An arginine on a helix of CheY, a chemotaxis protein from Thermodesulfobacteriota, stood at the center of the site where a 70-residue minibinder was modelled. All structures and binding effects here were computed, not measured, and may be mistaken.

Target sequence: MTALAKKIRLLLVDDEDGYLEVLSKRLNKRNLNVTAINNGAEAIQALRKNDYDVAVVDLKMEDMDGIEVLKIFKKMDPSLEVIILTGHGSEQAAREGINMGAFDYLTKPCDLKVLLERIEAAMQAKN

Starting binder: MSPEEFEALMERANVGVTFAFVTGDFEGLMDKFSVEELKVALAQLKTEGNSERLKKEIRQLKKVIKAASQ

Modelled complex:
Amino acid sequence: MTALAKKIRLLLVDDEDGYLEVLSKRLNKRNLNVTAINNGAEAIQALRKNDYDVAVVDLKMEDMDGIEVLKIFKKMDPSLEVIILTGHGSEQAAREGINMGAFDYLTKPCDLKVLLERIEAAMQAKN
Amino acid sequence: MSPEEFEALMERANVGVTFAFVTGDFEGLMDKFSVEELKVALAQLKTEGNSERLKKEIRQLKKVIKAASQ
């Protein structure tokens, strides 16, 4: 073996604790290294202190708008690929996020297979 | 300082240093923090992670503290 496979380091940001817990467990079972954070301020501190490959960010959070989080993430680490999650009624903001450098957006609830495919695509785009 | 004062300082410092790094304005930290407060924050930050962003923050904080201590 000449190289070791690395787990994708995923920063998952969503203020809905139940969804966050379930999704994090399912993604970890798919051999991802998930850091699950339930608010924007702590997500910014996580990125400040540690490195990540891909972030998945909910648009509607009580403490911060997900577009604000996206802007700060891209300023802190332009190489971080960000996937936006959106509920109904937030699609205009998700399109704005694409214009500001998000890799993609997905609708909640998100099929795990689709989410994994977009995370892998984001990881490939970093190359 | 008390544990409560330390926690309050670190909360203020995490916000302030993050803002300074994002904007590039490390000199403005001396308007918000004393040299002694920055030294406490620096010592704690050295224990908190290994990202390149944090390493750069630590280097910039060292420069600000050195300049302010002259």

That arginine, target Arg48, shared the site with the basic Lys49, the acidic Asp51 and Asp77, and the hydrophobic Met76.

## Binder Ser51 and Arg53

The first variant changed serine 51 to tryptophan and arginine 53 to phenylalanine. The loop serine hydrogen-bonded to the backbone of target Arg48, while Arg53, on helix 4, formed salt bridges with target Asp51 and Asp77. Frankly, the prediction looked like a large step backward. No reliable complex emerged. Lost polar contacts or added bulk could have been responsible, at either position.

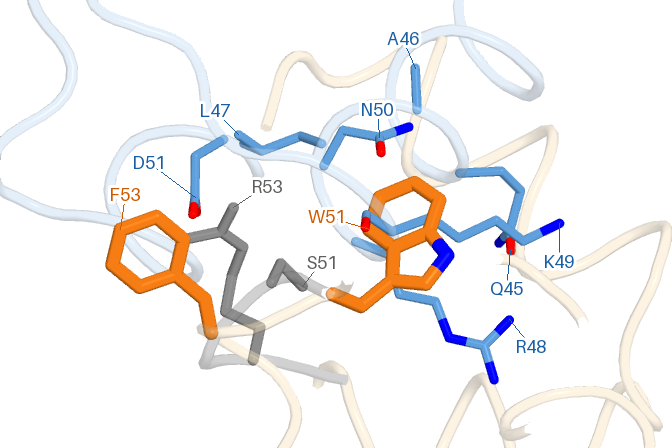
Serine 51 to tryptophan and arginine 53 to phenylalanine, overlaid on the earlier pose near target Arg48 through Asp51, with old side chains gray, new ones orange and target residues blue. Here and below, any dashes link polar atoms that lie close in one sampled model; only those that persist from model to model count as bonds in the text.

## Binder Ala41

Alanine 41 to isoleucine altered a helix 3 residue with no lasting target contact. The mutation helped predicted binding and entered the running best. Ile41 also made no steady contact, but binder Phe21 settled against target Met76, and binder Asn50 lost its backbone hydrogen bond to target Lys49. The larger side chain may have adjusted the binder's own packing.

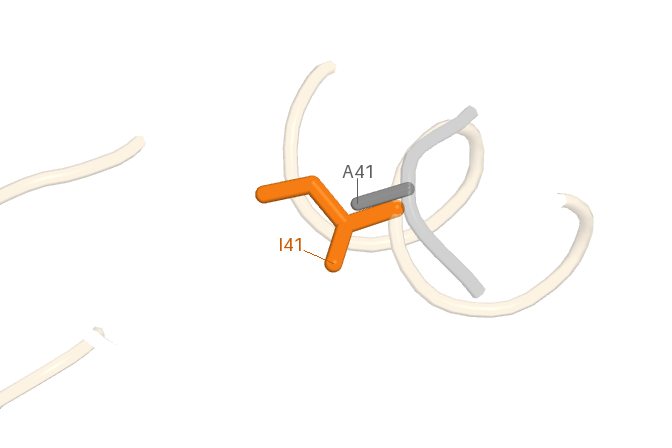
Alanine 41 to isoleucine, with no target residue close enough to draw.

## Binder Gly49

Glycine 49 to tyrosine replaced a loop residue that grazed target Lys49. In summary, the prediction was a major setback. The binder could not be placed with confidence, perhaps because the loop needed glycine's backbone freedom.

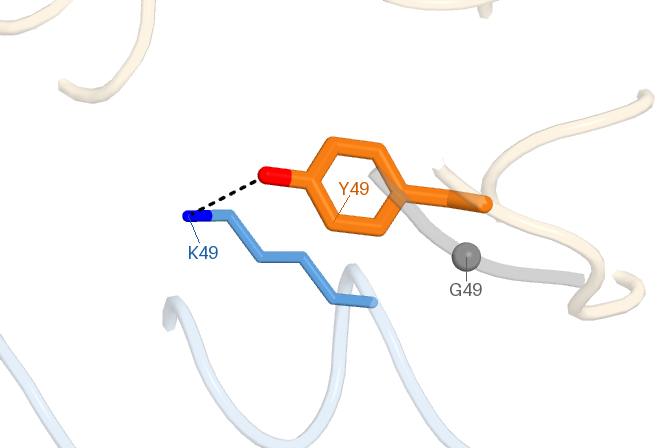
Glycine 49 to tyrosine, beside target Lys49.

## Binder Asn14

Asparagine 14 to alanine removed a helix 1 amide that lay against target Gln45 and hydrogen-bonded to target Arg48. The computed effect on binding was unfavorable. Alanine scarcely reached Gln45, and binder Glu48 lost its salt bridge to target Lys49. A methyl group was probably too small to fill the amide's place.

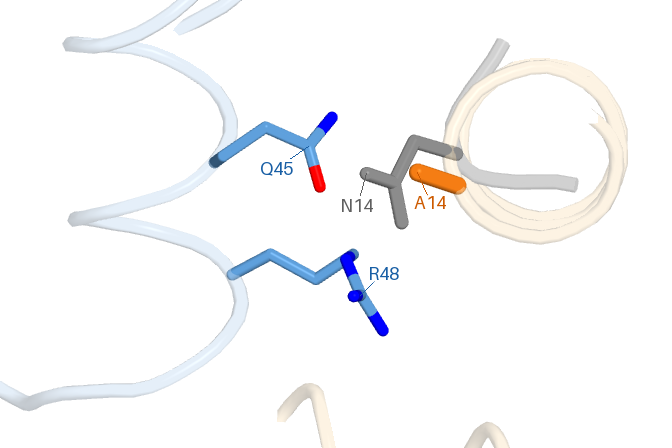
Asparagine 14 to alanine, near target Gln45 and Arg48.

## Binder Leu54

Leucine 54 to methionine changed a helix 4 residue that brushed target Arg48. In the model this looked like a wash, and leucine stayed. Met54 rested on target Lys49 and binder Val17 on target Arg48, but either hydrophobic side chain apparently served about equally well.

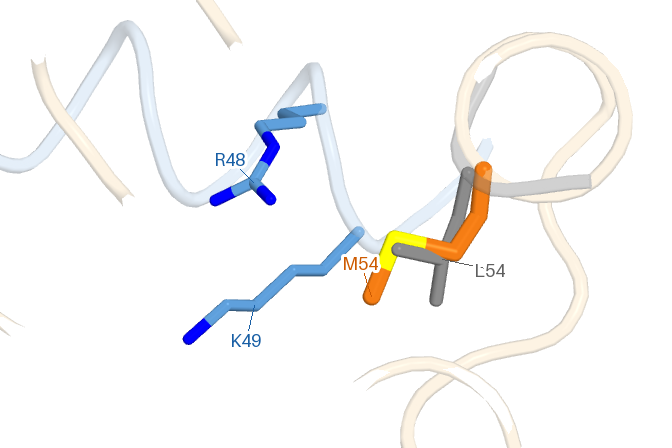
Leucine 54 to methionine, near target Arg48 and Lys49.

## Binder Val17 and Glu48

Valine 17 to aspartate accompanied glutamate 48 to aspartate. Val17, on helix 1, skimmed target Arg48; Glu48, on helix 3, formed a salt bridge with target Lys49. The pair badly hurt predicted binding, leaving no dependable bound structure. The shorter acid at 48 may have fallen short of the lysine, or aspartate may have unsettled helix 1.

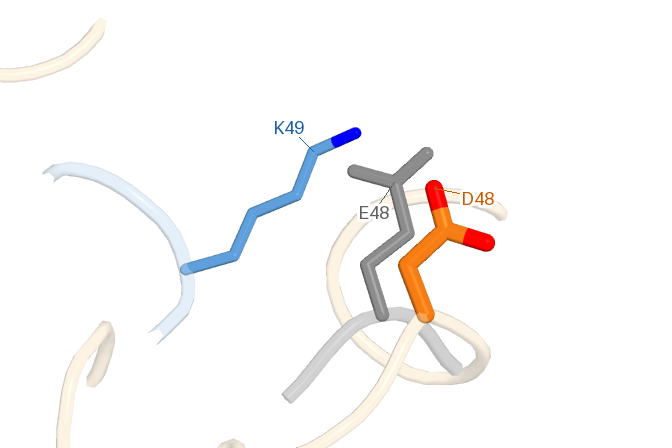
Glutamate 48 to aspartate, overlaid on the earlier pose beside target Lys49.

## Binder Asn14 and Glu52

Asparagine 14 to glycine came with glutamate 52 to leucine. Asn14 contacted target Gln45 and Arg48, while Glu52, on helix 4, hardly met target Asp51. Overall, the prediction was a severe setback, with no trustworthy complex. Glycine could have loosened helix 1, although the two mutations were not separated.

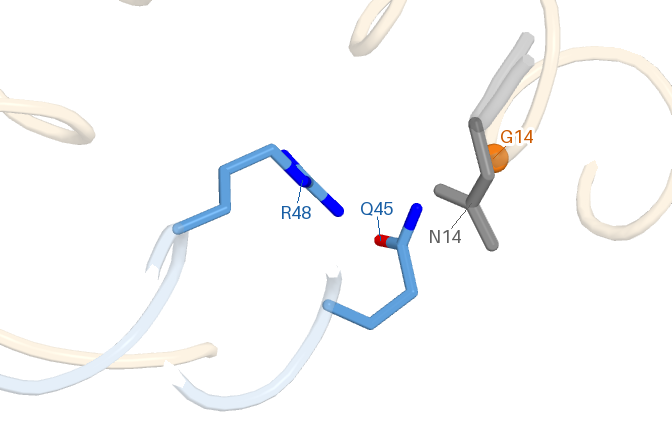
Asparagine 14 to glycine, near target Gln45 and Arg48.

## Binder Thr18

Threonine 18 to asparagine changed a helix 1 residue hydrogen-bonded to target Gln45. The modelled effect was strongly unfavorable, and the binder's placement became uncertain. Both residues are polar, so threonine's branched shape and methyl group probably mattered.

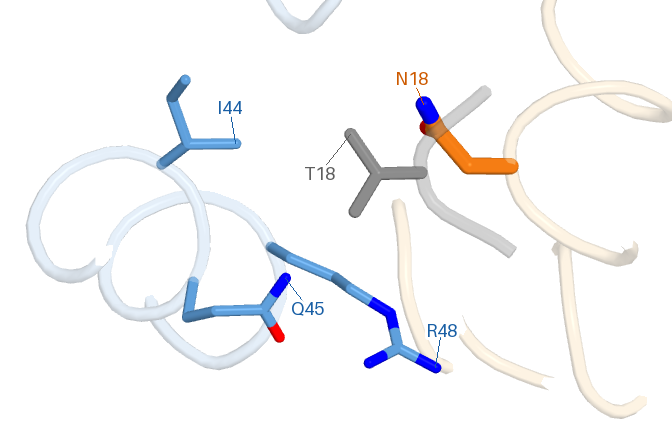
Threonine 18 to asparagine, among target Ile44, Gln45 and Arg48.

## Binder Val22

Valine 22 to tyrosine enlarged a helix 1 side chain resting against target Lys75. The prediction looked like a long step backward. No convincing complex formed, suggesting too little room for an aromatic ring.

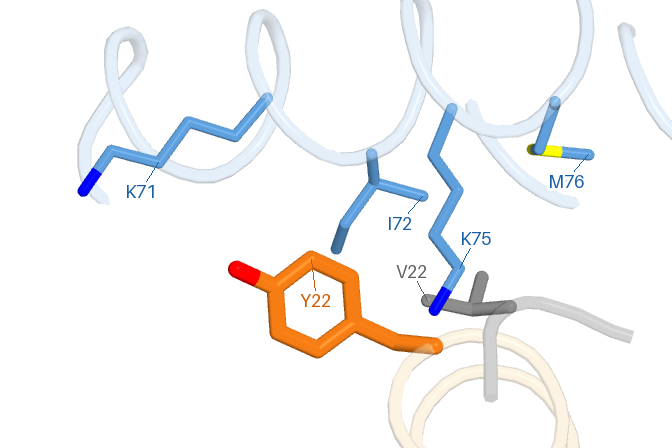
Valine 22 to tyrosine, near target Ile72, Lys75 and Met76.

## Binder Leu45 and Thr47

Leucine 45 to serine and threonine 47 to lysine both fell on helix 3. Leu45 only grazed target Arg48, and Thr47 had no steady target partner. Together the mutations greatly helped predicted binding, and both joined the running best.

Ser45 hydrogen-bonded to target Arg48, while Lys47 made no lasting contact. Binder Thr18 and Val22 gained packing against target Ile44 and Ile72, respectively, and binder Glu52 gained a backbone hydrogen bond to target Asp51. Hydrogen bonds from binder Asn14 to target Arg48 and binder Thr18 to target Gln45 disappeared. A small hydroxyl plausibly suited the arginine and allowed closer seating, but neither mutation could be credited alone.

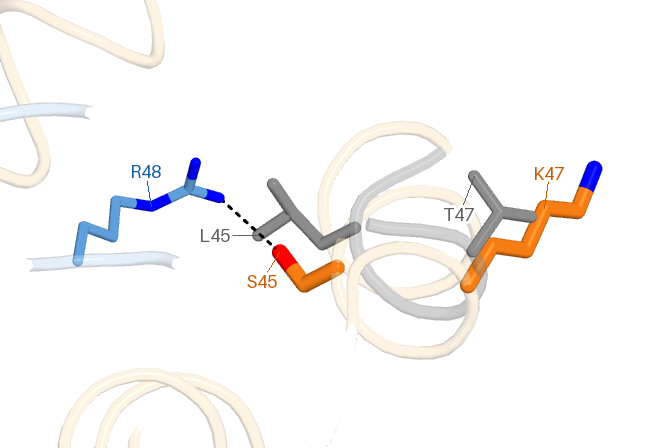
Leucine 45 to serine and threonine 47 to lysine, with target Arg48.

## Tyrosine at binder position 51

Serine 51 to tyrosine replaced the loop residue that hydrogen-bonded to the backbone of target Arg48 and nestled against target Lys49 and Asn50. In short, the computed result was a major setback. No reliable arrangement remained, probably because the ring could not fit where serine had.

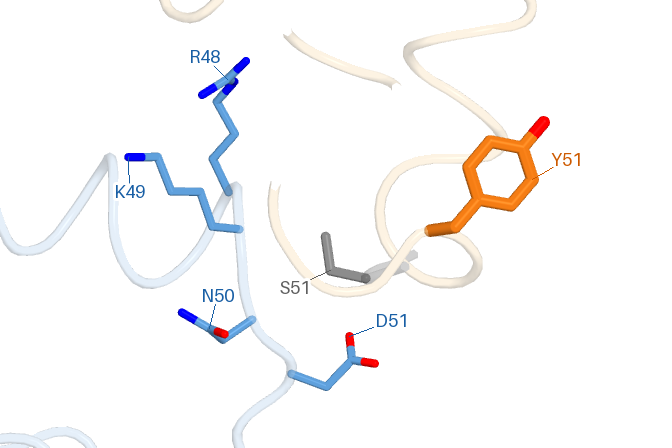
Serine 51 to tyrosine, overlaid on the earlier pose near target Arg48 through Asp51.

## Lysine at binder position 51

Serine 51 to lysine put a flexible, charged chain where serine met the same target backbone. The predicted effect was strongly unfavorable, again without a credible complex. Since tryptophan, tyrosine and lysine all exceed serine in size, crowding and loss of its hydrogen bond offered a likely shared explanation.

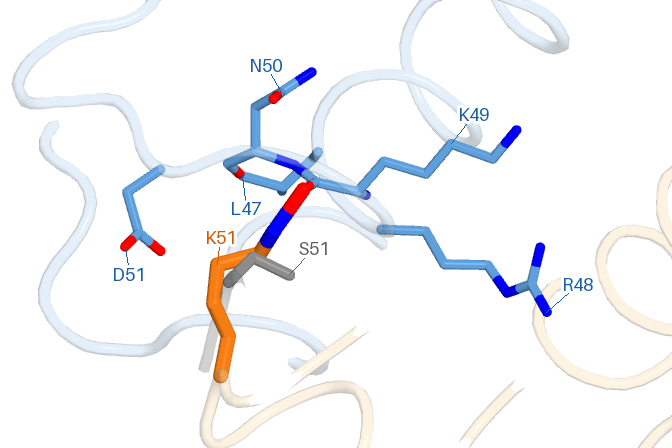
Serine 51 to lysine, near target Leu47 through Asp51.

## Binder Glu57

Glutamate 57 to tyrosine replaced a helix 4 acid salt-bridged to target Arg48. This variant looked far worse in the prediction. Tyr57 scarcely reached the arginine, binder Leu54 came away from target Arg48 and Lys49, and binder Glu52 lost its backbone hydrogen bond. Helix 1 gained contacts with target Gln45 and Arg48, but these apparently could not replace the charge pair and lost packing.

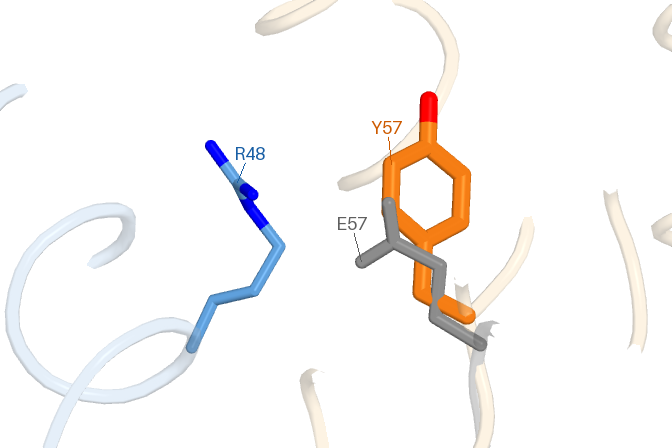
Glutamate 57 to tyrosine, beside target Arg48.

## Binder Asn14 and Glu48

Asparagine 14 to arginine was paired with glutamate 48 to arginine. Asn14 lay against target Gln45, and Glu48 now bridged both target Arg48 and Lys49. The mutations sharply hurt modelled binding. Arg14 still touched Gln45, but the binder's new arginine at 48 lost both salt bridges and sat near the target's Arg48. Charge reversal was the likelier cause, though it was not tested alone.

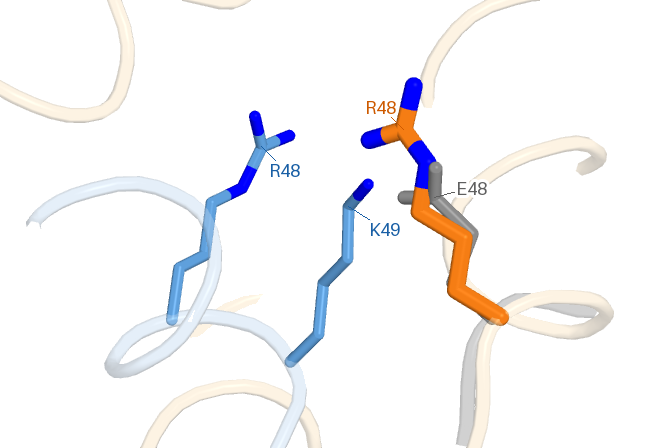
Glutamate 48 to arginine, near target Arg48 and Lys49.

## Binder Phe26

Phenylalanine 26 to tryptophan enlarged a helix 2 residue without steady target contact. The predicted result was an improvement, and the mutation entered the running best. Trp26 found no lasting target partner either, so the contacts did not explain the gain.

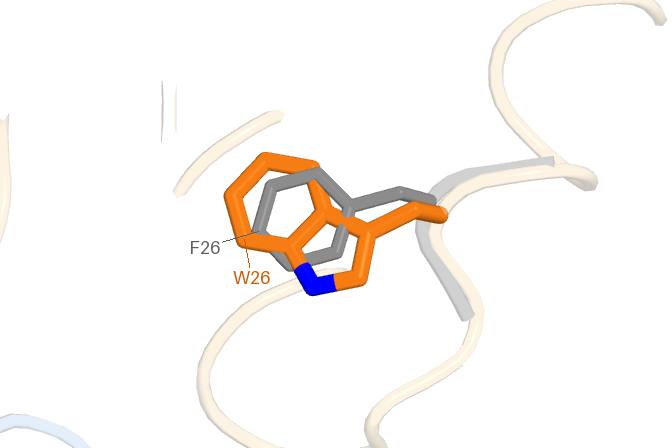
Phenylalanine 26 to tryptophan, with no target residue near enough to show.

## Binder Val17 and Arg53

Valine 17 to glutamine came with arginine 53 to serine. Val17 brushed target Arg48. Arg53 bridged target Asp51 and Asp77, hydrogen-bonded to the backbones of target Leu47 and Asn50, and leaned on target Met76. The computed effect was unfavorable, and neither mutation was kept. Gln17 hydrogen-bonded to target Arg48, while Ser53 retained only packing against that residue. The new bond probably could not make up for arginine's reach and charge.

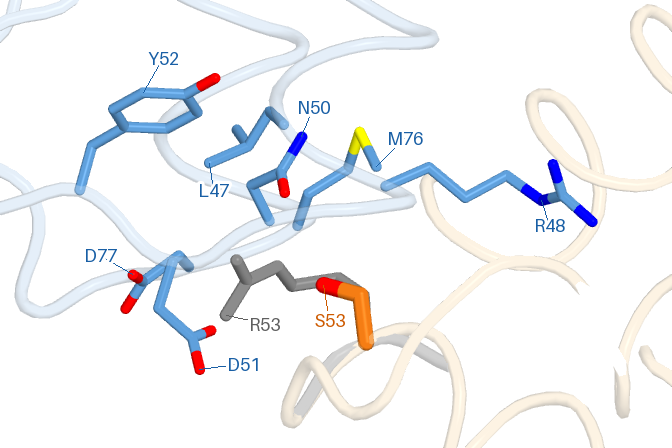
Arginine 53 to serine, near target Leu47, Arg48, Asp51, Met76 and Asp77.

## What the predictions favored

The best design overall carried alanine 41 to isoleucine, leucine 45 to serine, threonine 47 to lysine and phenylalanine 26 to tryptophan. It was predicted to bind far better than the start, with a confidently modelled interface.

Final binder: MSPEEFEALMERANVGVTFAFVTGDWEGLMDKFSVEELKVILAQSKKEGNSERLKKEIRQLKKVIKAASQ

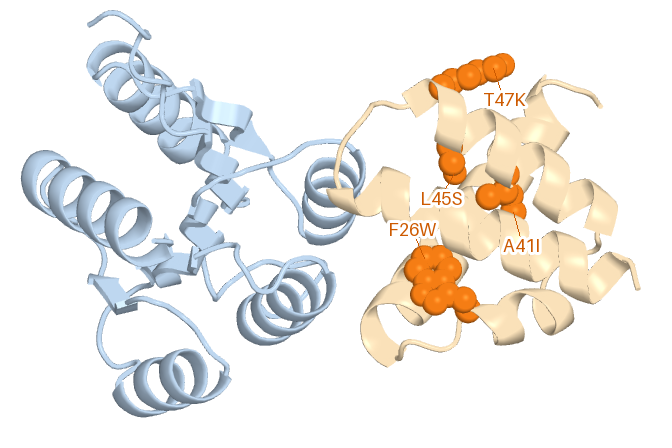
The final complex, with the target pale blue, the binder pale orange and side chains that differ from the start as orange spheres.

The predictions favored a binder that surrounded target Arg48 with glutamates at 48 and 57 and small hydroxyls at 45 and 51, while its own Arg53 reached target Asp51 and Asp77. Evidence for binder positions 45, 48 and 53 came only from paired mutations. On helix 1, they favored Asn14 against target Gln45, compact branched residues at 18 and 22 against target Ile44 and Ile72, and Phe21 against target Met76.

Larger hydrophobic residues were favored at binder positions 26 and 41, outside the contact surface. The changes to avoid, by these predictions, were added bulk at binder positions 22, 49 and 51, and removal or reversal of the charges facing the target.